Q: The target is a VirK family protein from Brucella intermedia: MRFAILTVLSSLIAISNASAANSATEYSKLQDRLLKGKTTFSIVDLRKCKRKDNTPIVQLEAGFRIDSFRINPGKNPTITYMRNTLSTMPDGTPAIIFLQYQVGQNDMATITFRRLSPVNYTDLEKPRVSECKLGVGLNYYP

The starting nanobody is: QVQLVESGGGLVQPGRSLRLSCAASGYTVSDYLMAWYRQAPGKQRELVASITIYGRTKYADSVKGRFTISRDNGKNTVYLQMNSLKPEDTAVYYCNVSGYDYWGQGTQVTVSS

A: All effects on binding are estimated from modeled structures, and none has been tested experimentally.

Q: Numbering each chain sequentially, what does Ile53Tyr in the binder's CDR2 do?

A: It is predicted to diminish binding. Tyrosine keeps isoleucine's contacts with target Leu124 and Glu125 and adds a hydrogen bond to the Asp123 backbone. However, binder Tyr54 loses its own bond to that backbone, suggesting competition, and binder Lys58 loses one to target Thr93.

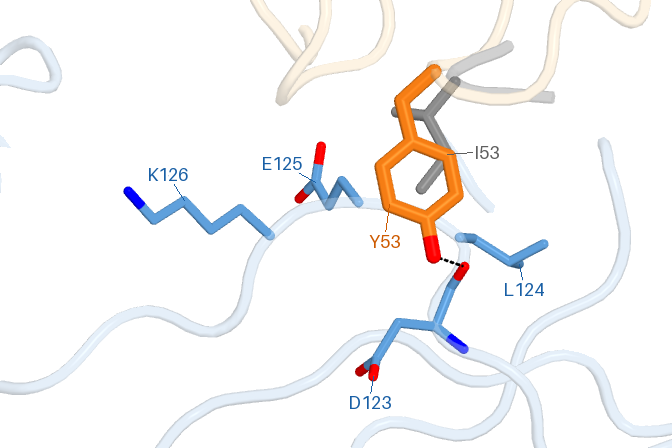
Ile53Tyr, with the old side chain gray, the new one orange, and target Asp123 through Lys126 blue. Only one of the repeated predictions is pictured each time, with dashes for its possible hydrogen bonds; some don't hold up in repeat predictions, and the text doesn't count them.

Q: What about Leu33His in CDR1?

A: Predicted binding diminishes sharply. Leucine rests against target Met89 and Asp91, whereas the histidine variant cannot be placed reliably. A polar ring may suit the greasy methionine poorly.

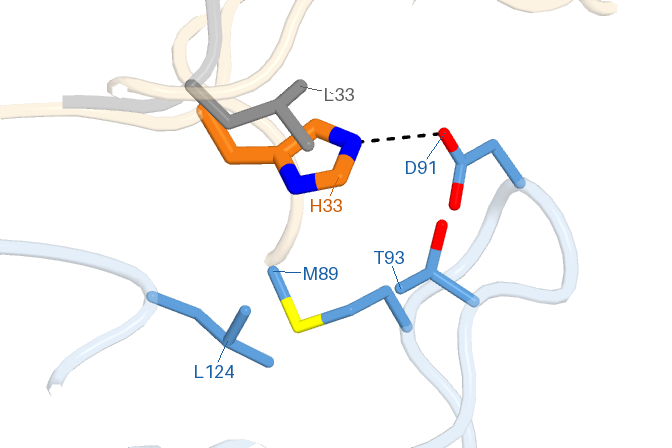
Leu33His with target Met89, Asp91, Thr93 and Leu124.

Q: And Gly99Asp in CDR3?

A: Binding is predicted to stay about level, so glycine remains. It only grazes target Pro90, while aspartate forms salt bridges with Arg115 and Arg128. Repulsion from nearby target Glu125, and binder Tyr100 losing its hold on Arg128, may cancel that gain.

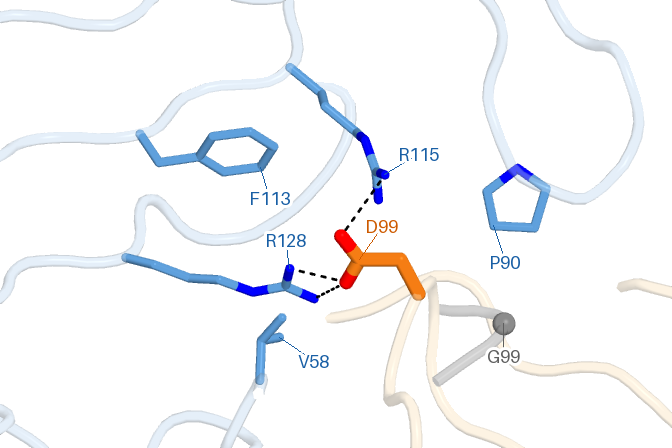
Gly99Asp with target Pro90, Arg115 and Arg128.

Q: How do Asp31Ser, Lys58Pro and Ser98Gly fare together?

A: They are predicted to diminish binding greatly. In the baseline, binder Asp31 pairs backbones with target Lys126, while binder Lys58 and Ser98 hydrogen-bond to target Thr93 and Glu125, respectively. The variant has no dependable pose, and no single change can be blamed.

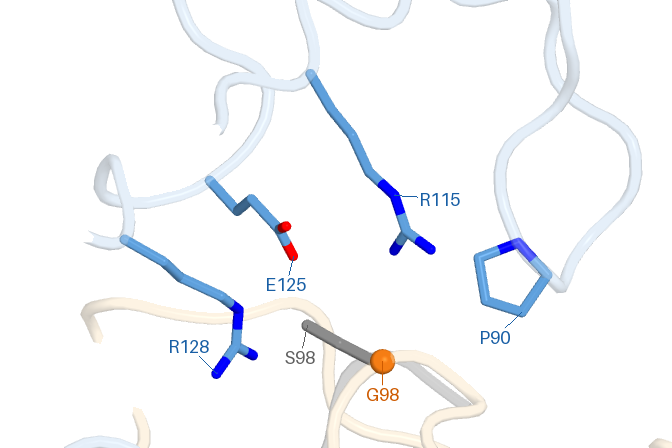
Ser98Gly with target Pro90, Arg115, Glu125 and Arg128.

Q: What follows from Tyr32Phe, Leu33Glu and Ser50Thr?

A: This step is also predicted to diminish binding steeply, leaving the complex uncertain. Binder Tyr32 normally lies against target Thr55, Glu125 and Lys126, and binder Ser50 hydrogen-bonds to target Asp91. Glutamate at 33 could repel that same aspartate, though its effect is not isolated.

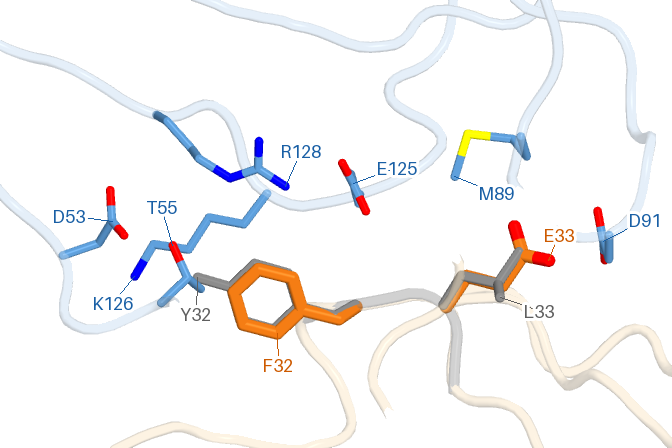
Tyr32Phe and Leu33Glu laid onto the baseline pose, with target Thr55, Met89, Asp91 and Glu125.

Q: And Gly26Lys with Leu33Gly and Lys58Pro?

A: Expected binding is much diminished, with no convincing placement. The baseline bonds to target Asn54 through its Gly26 backbone and touches target Asp91 with Leu33 and Lys58. Losing the leucine side chain or distorting the backbone with proline could each contribute.

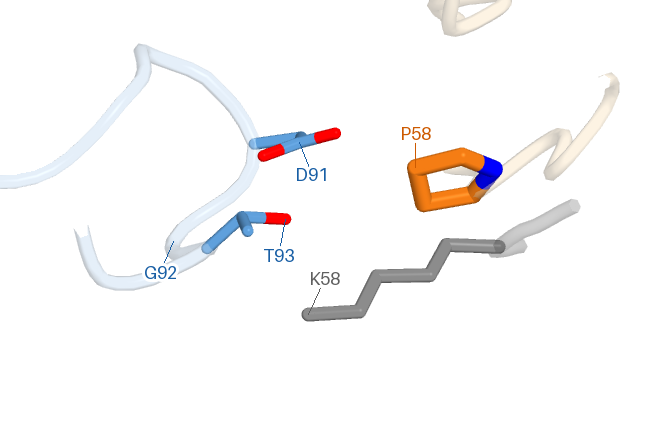
Lys58Pro with target Asp91, Gly92 and Thr93.

Q: What does Asp101Val do in CDR3?

A: It is predicted to boost binding and becomes the baseline. Aspartate hardly reaches target Val58. Valine nestles against Ile57, Val58, Gln59 and Leu60 and makes a backbone-to-backbone hydrogen bond with Ile57. This largely hydrophobic target loop probably prefers a nonpolar neighbor to a charge. Elsewhere, binder Leu33 gains a backbone bond to target Glu125 and binder Ser98 bonds to target Arg115, although Tyr100 loses its bond to target Arg128.

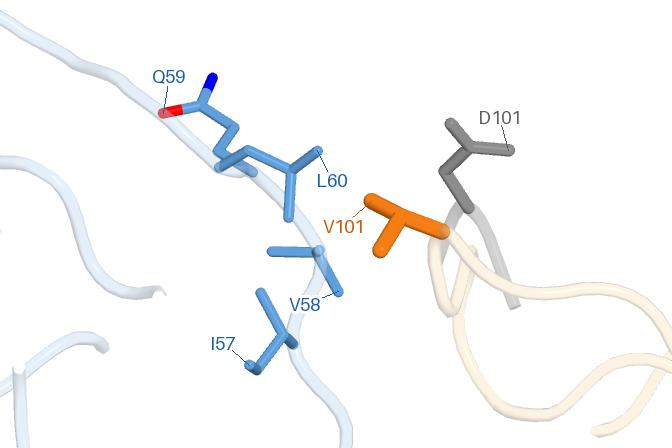
Asp101Val, the old binder laid onto the new pose, with target Ile57 through Leu60.

Q: From there, what about Arg56Tyr and Val101Ile?

A: Predicted binding hardly moves, and neither is kept. In CDR2, tyrosine gives up arginine's hydrogen bond to target Thr93. Isoleucine preserves the backbone bond and valine's contacts except target Gln59, so the extra bulk seems to offer little.

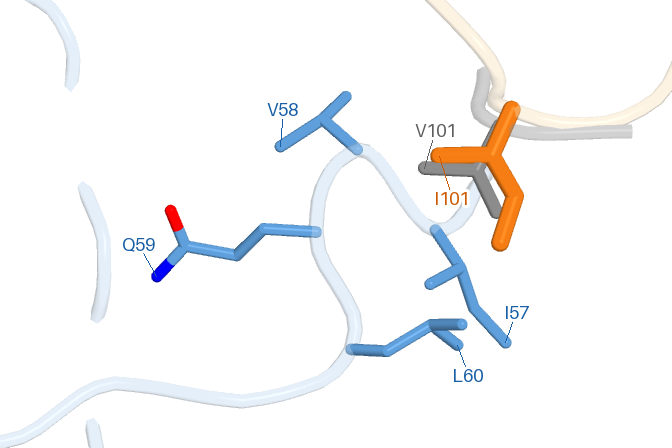
Val101Ile with target Ile57 through Leu60.

Q: What happens with Leu33Ala?

A: This change is predicted to diminish binding severely. Alanine retains the backbone bond to target Glu125 but loses leucine's contacts with Met89, Pro90 and Asp91. Binder Val101 also loses its bond to target Ile57. Taken with histidine, this suggests position 33 needs both reach and nonpolar character.

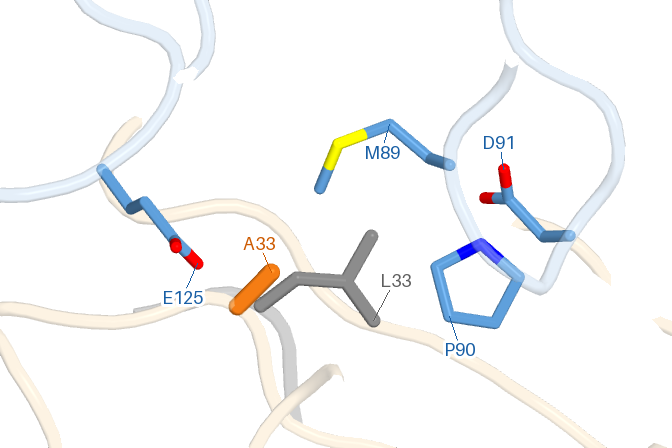
Leu33Ala with target Met89, Pro90, Asp91 and Glu125.

Q: And Ser98Glu in CDR3?

A: Modeled binding diminishes drastically. The small serine hydrogen-bonds with target Arg115, Glu125 and Arg128. Glutamate might seem a match for the arginines, but it yields no credible pose, perhaps because it crowds the site and repels Glu125.

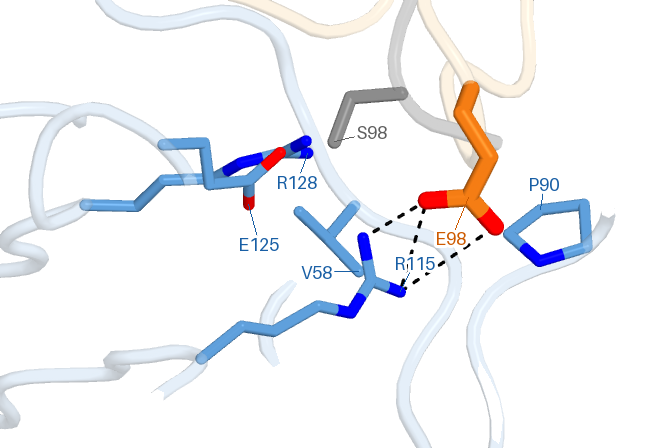
Ser98Glu with target Arg115, Glu125 and Arg128.

Q: How about Ser98Phe with Gly99Met?

A: The pair is predicted to diminish binding heavily, again without a settled complex. It removes serine's hydroxyl and adds bulk where glycine just brushes target Ile57, Val58 and Pro90. Crowding is plausible from either change.

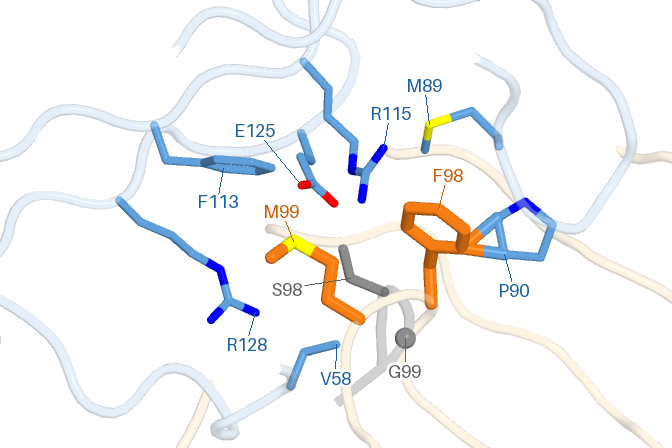
Ser98Phe and Gly99Met with target Val58, Pro90, Arg115 and Glu125.

Q: What do Asp31Tyr and Ile53Met do?

A: They leave predicted binding essentially unchanged, so the baseline stands. Tyrosine keeps the backbone bond to target Lys126, which needs no particular side chain, and methionine touches target Leu124 and Glu125 as isoleucine does.

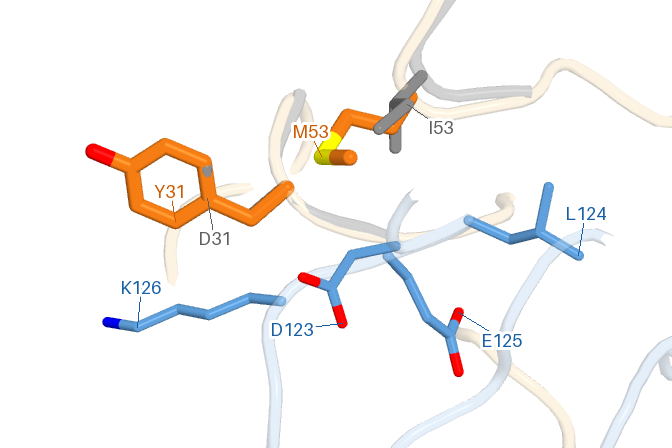
Asp31Tyr and Ile53Met with target Asp123 through Lys126.

Q: And Ile53Val with Tyr54Lys?

A: Together they are predicted to boost binding, and both carry forward. Valine keeps contact with target Glu125 but not Leu124, and lysine drops tyrosine's bond to the Asp123 backbone. Binder Asp31 gains a salt bridge to target Lys126, which may help, but the contacts do not fully explain the gain.

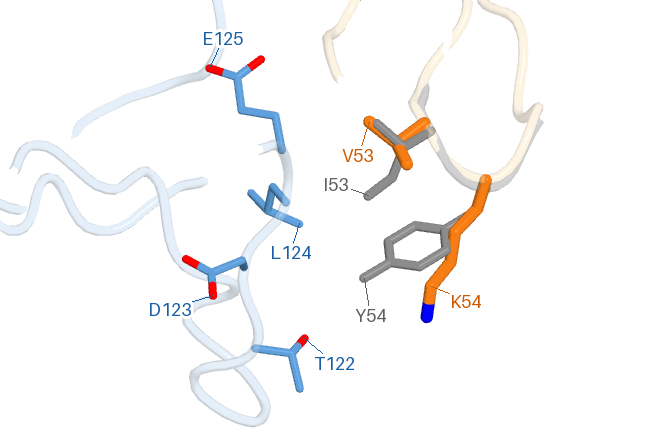
Ile53Val and Tyr54Lys with target Thr122 through Glu125.

Q: What comes of Tyr27Phe, Asp31Glu and Tyr32Phe in CDR1?

A: Predicted binding gets a boost, and all three join the baseline. Where Tyr27 only skims target Asn54 and Pro56, phenylalanine settles against Pro56, as does binder Val2. Glu31 keeps the backbone bond and salt bridge to target Lys126, and Phe32 retains tyrosine's contacts. Better nonpolar packing around the proline may be responsible, but no change is isolated.

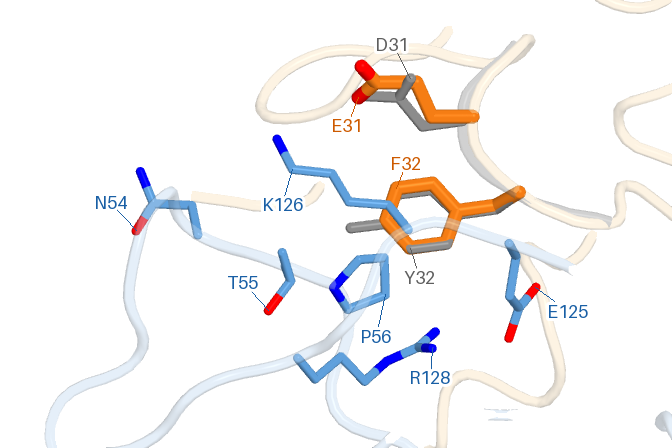
Tyr32Phe and Asp31Glu with target Thr55, Pro56, Glu125 and Lys126.

Q: What about Glu31Leu?

A: Expected binding holds steady, and glutamate stays. Leucine loses the salt bridge but still touches target Lys126 and bonds to its backbone, suggesting the charge pairing is dispensable.

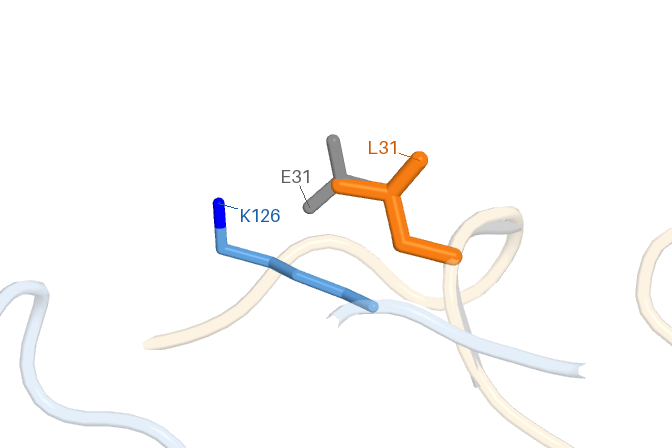
Glu31Leu with target Lys126.

Q: Which design comes out best overall?

A: The one carrying Tyr27Phe, Asp31Glu, Tyr32Phe, Ile53Val, Tyr54Lys and Asp101Val. Its interface is modeled with confidence, and the combined changes are predicted to boost binding greatly over the start.

Its sequence is: QVQLVESGGGLVQPGRSLRLSCAASGFTVSEFLMAWYRQAPGKQRELVASITVKGRTKYADSVKGRFTISRDNGKNTVYLQMNSLKPEDTAVYYCNVSGYVYWGQGTQVTVSS

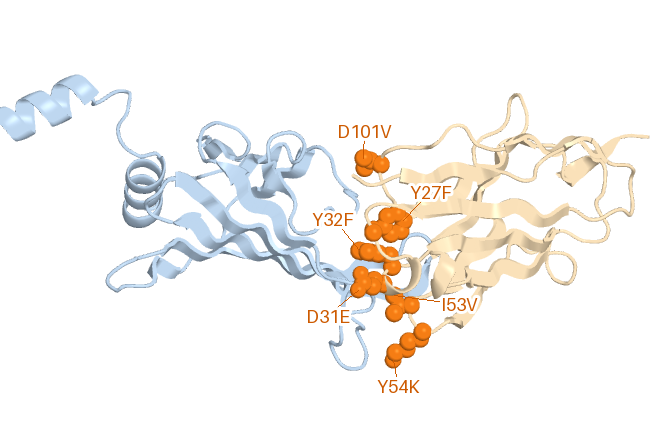
The whole final complex, with the target pale blue, the binder pale orange and changed side chains as orange spheres.

Q: What does this target want from a binder?

A: The predictions favor nonpolar packing around a small polar center. That means leucine at binder position 33 against target Met89 through Asp91, a branched hydrophobic residue at 101 along target Ile57 through Leu60, and serine at 98 among target Arg115, Glu125 and Arg128. The favored design also sets aromatic rings at 27 and 32 against target Pro56 and pairs Val53 with Lys54, though these are supported only in combination. Position 31 bonds through its backbone and tolerates varied side chains.

The predictions argue against small or polar replacements at 33, glutamate at 98, added bulk across 98 and 99, tyrosine at 53, and aspartate at 101.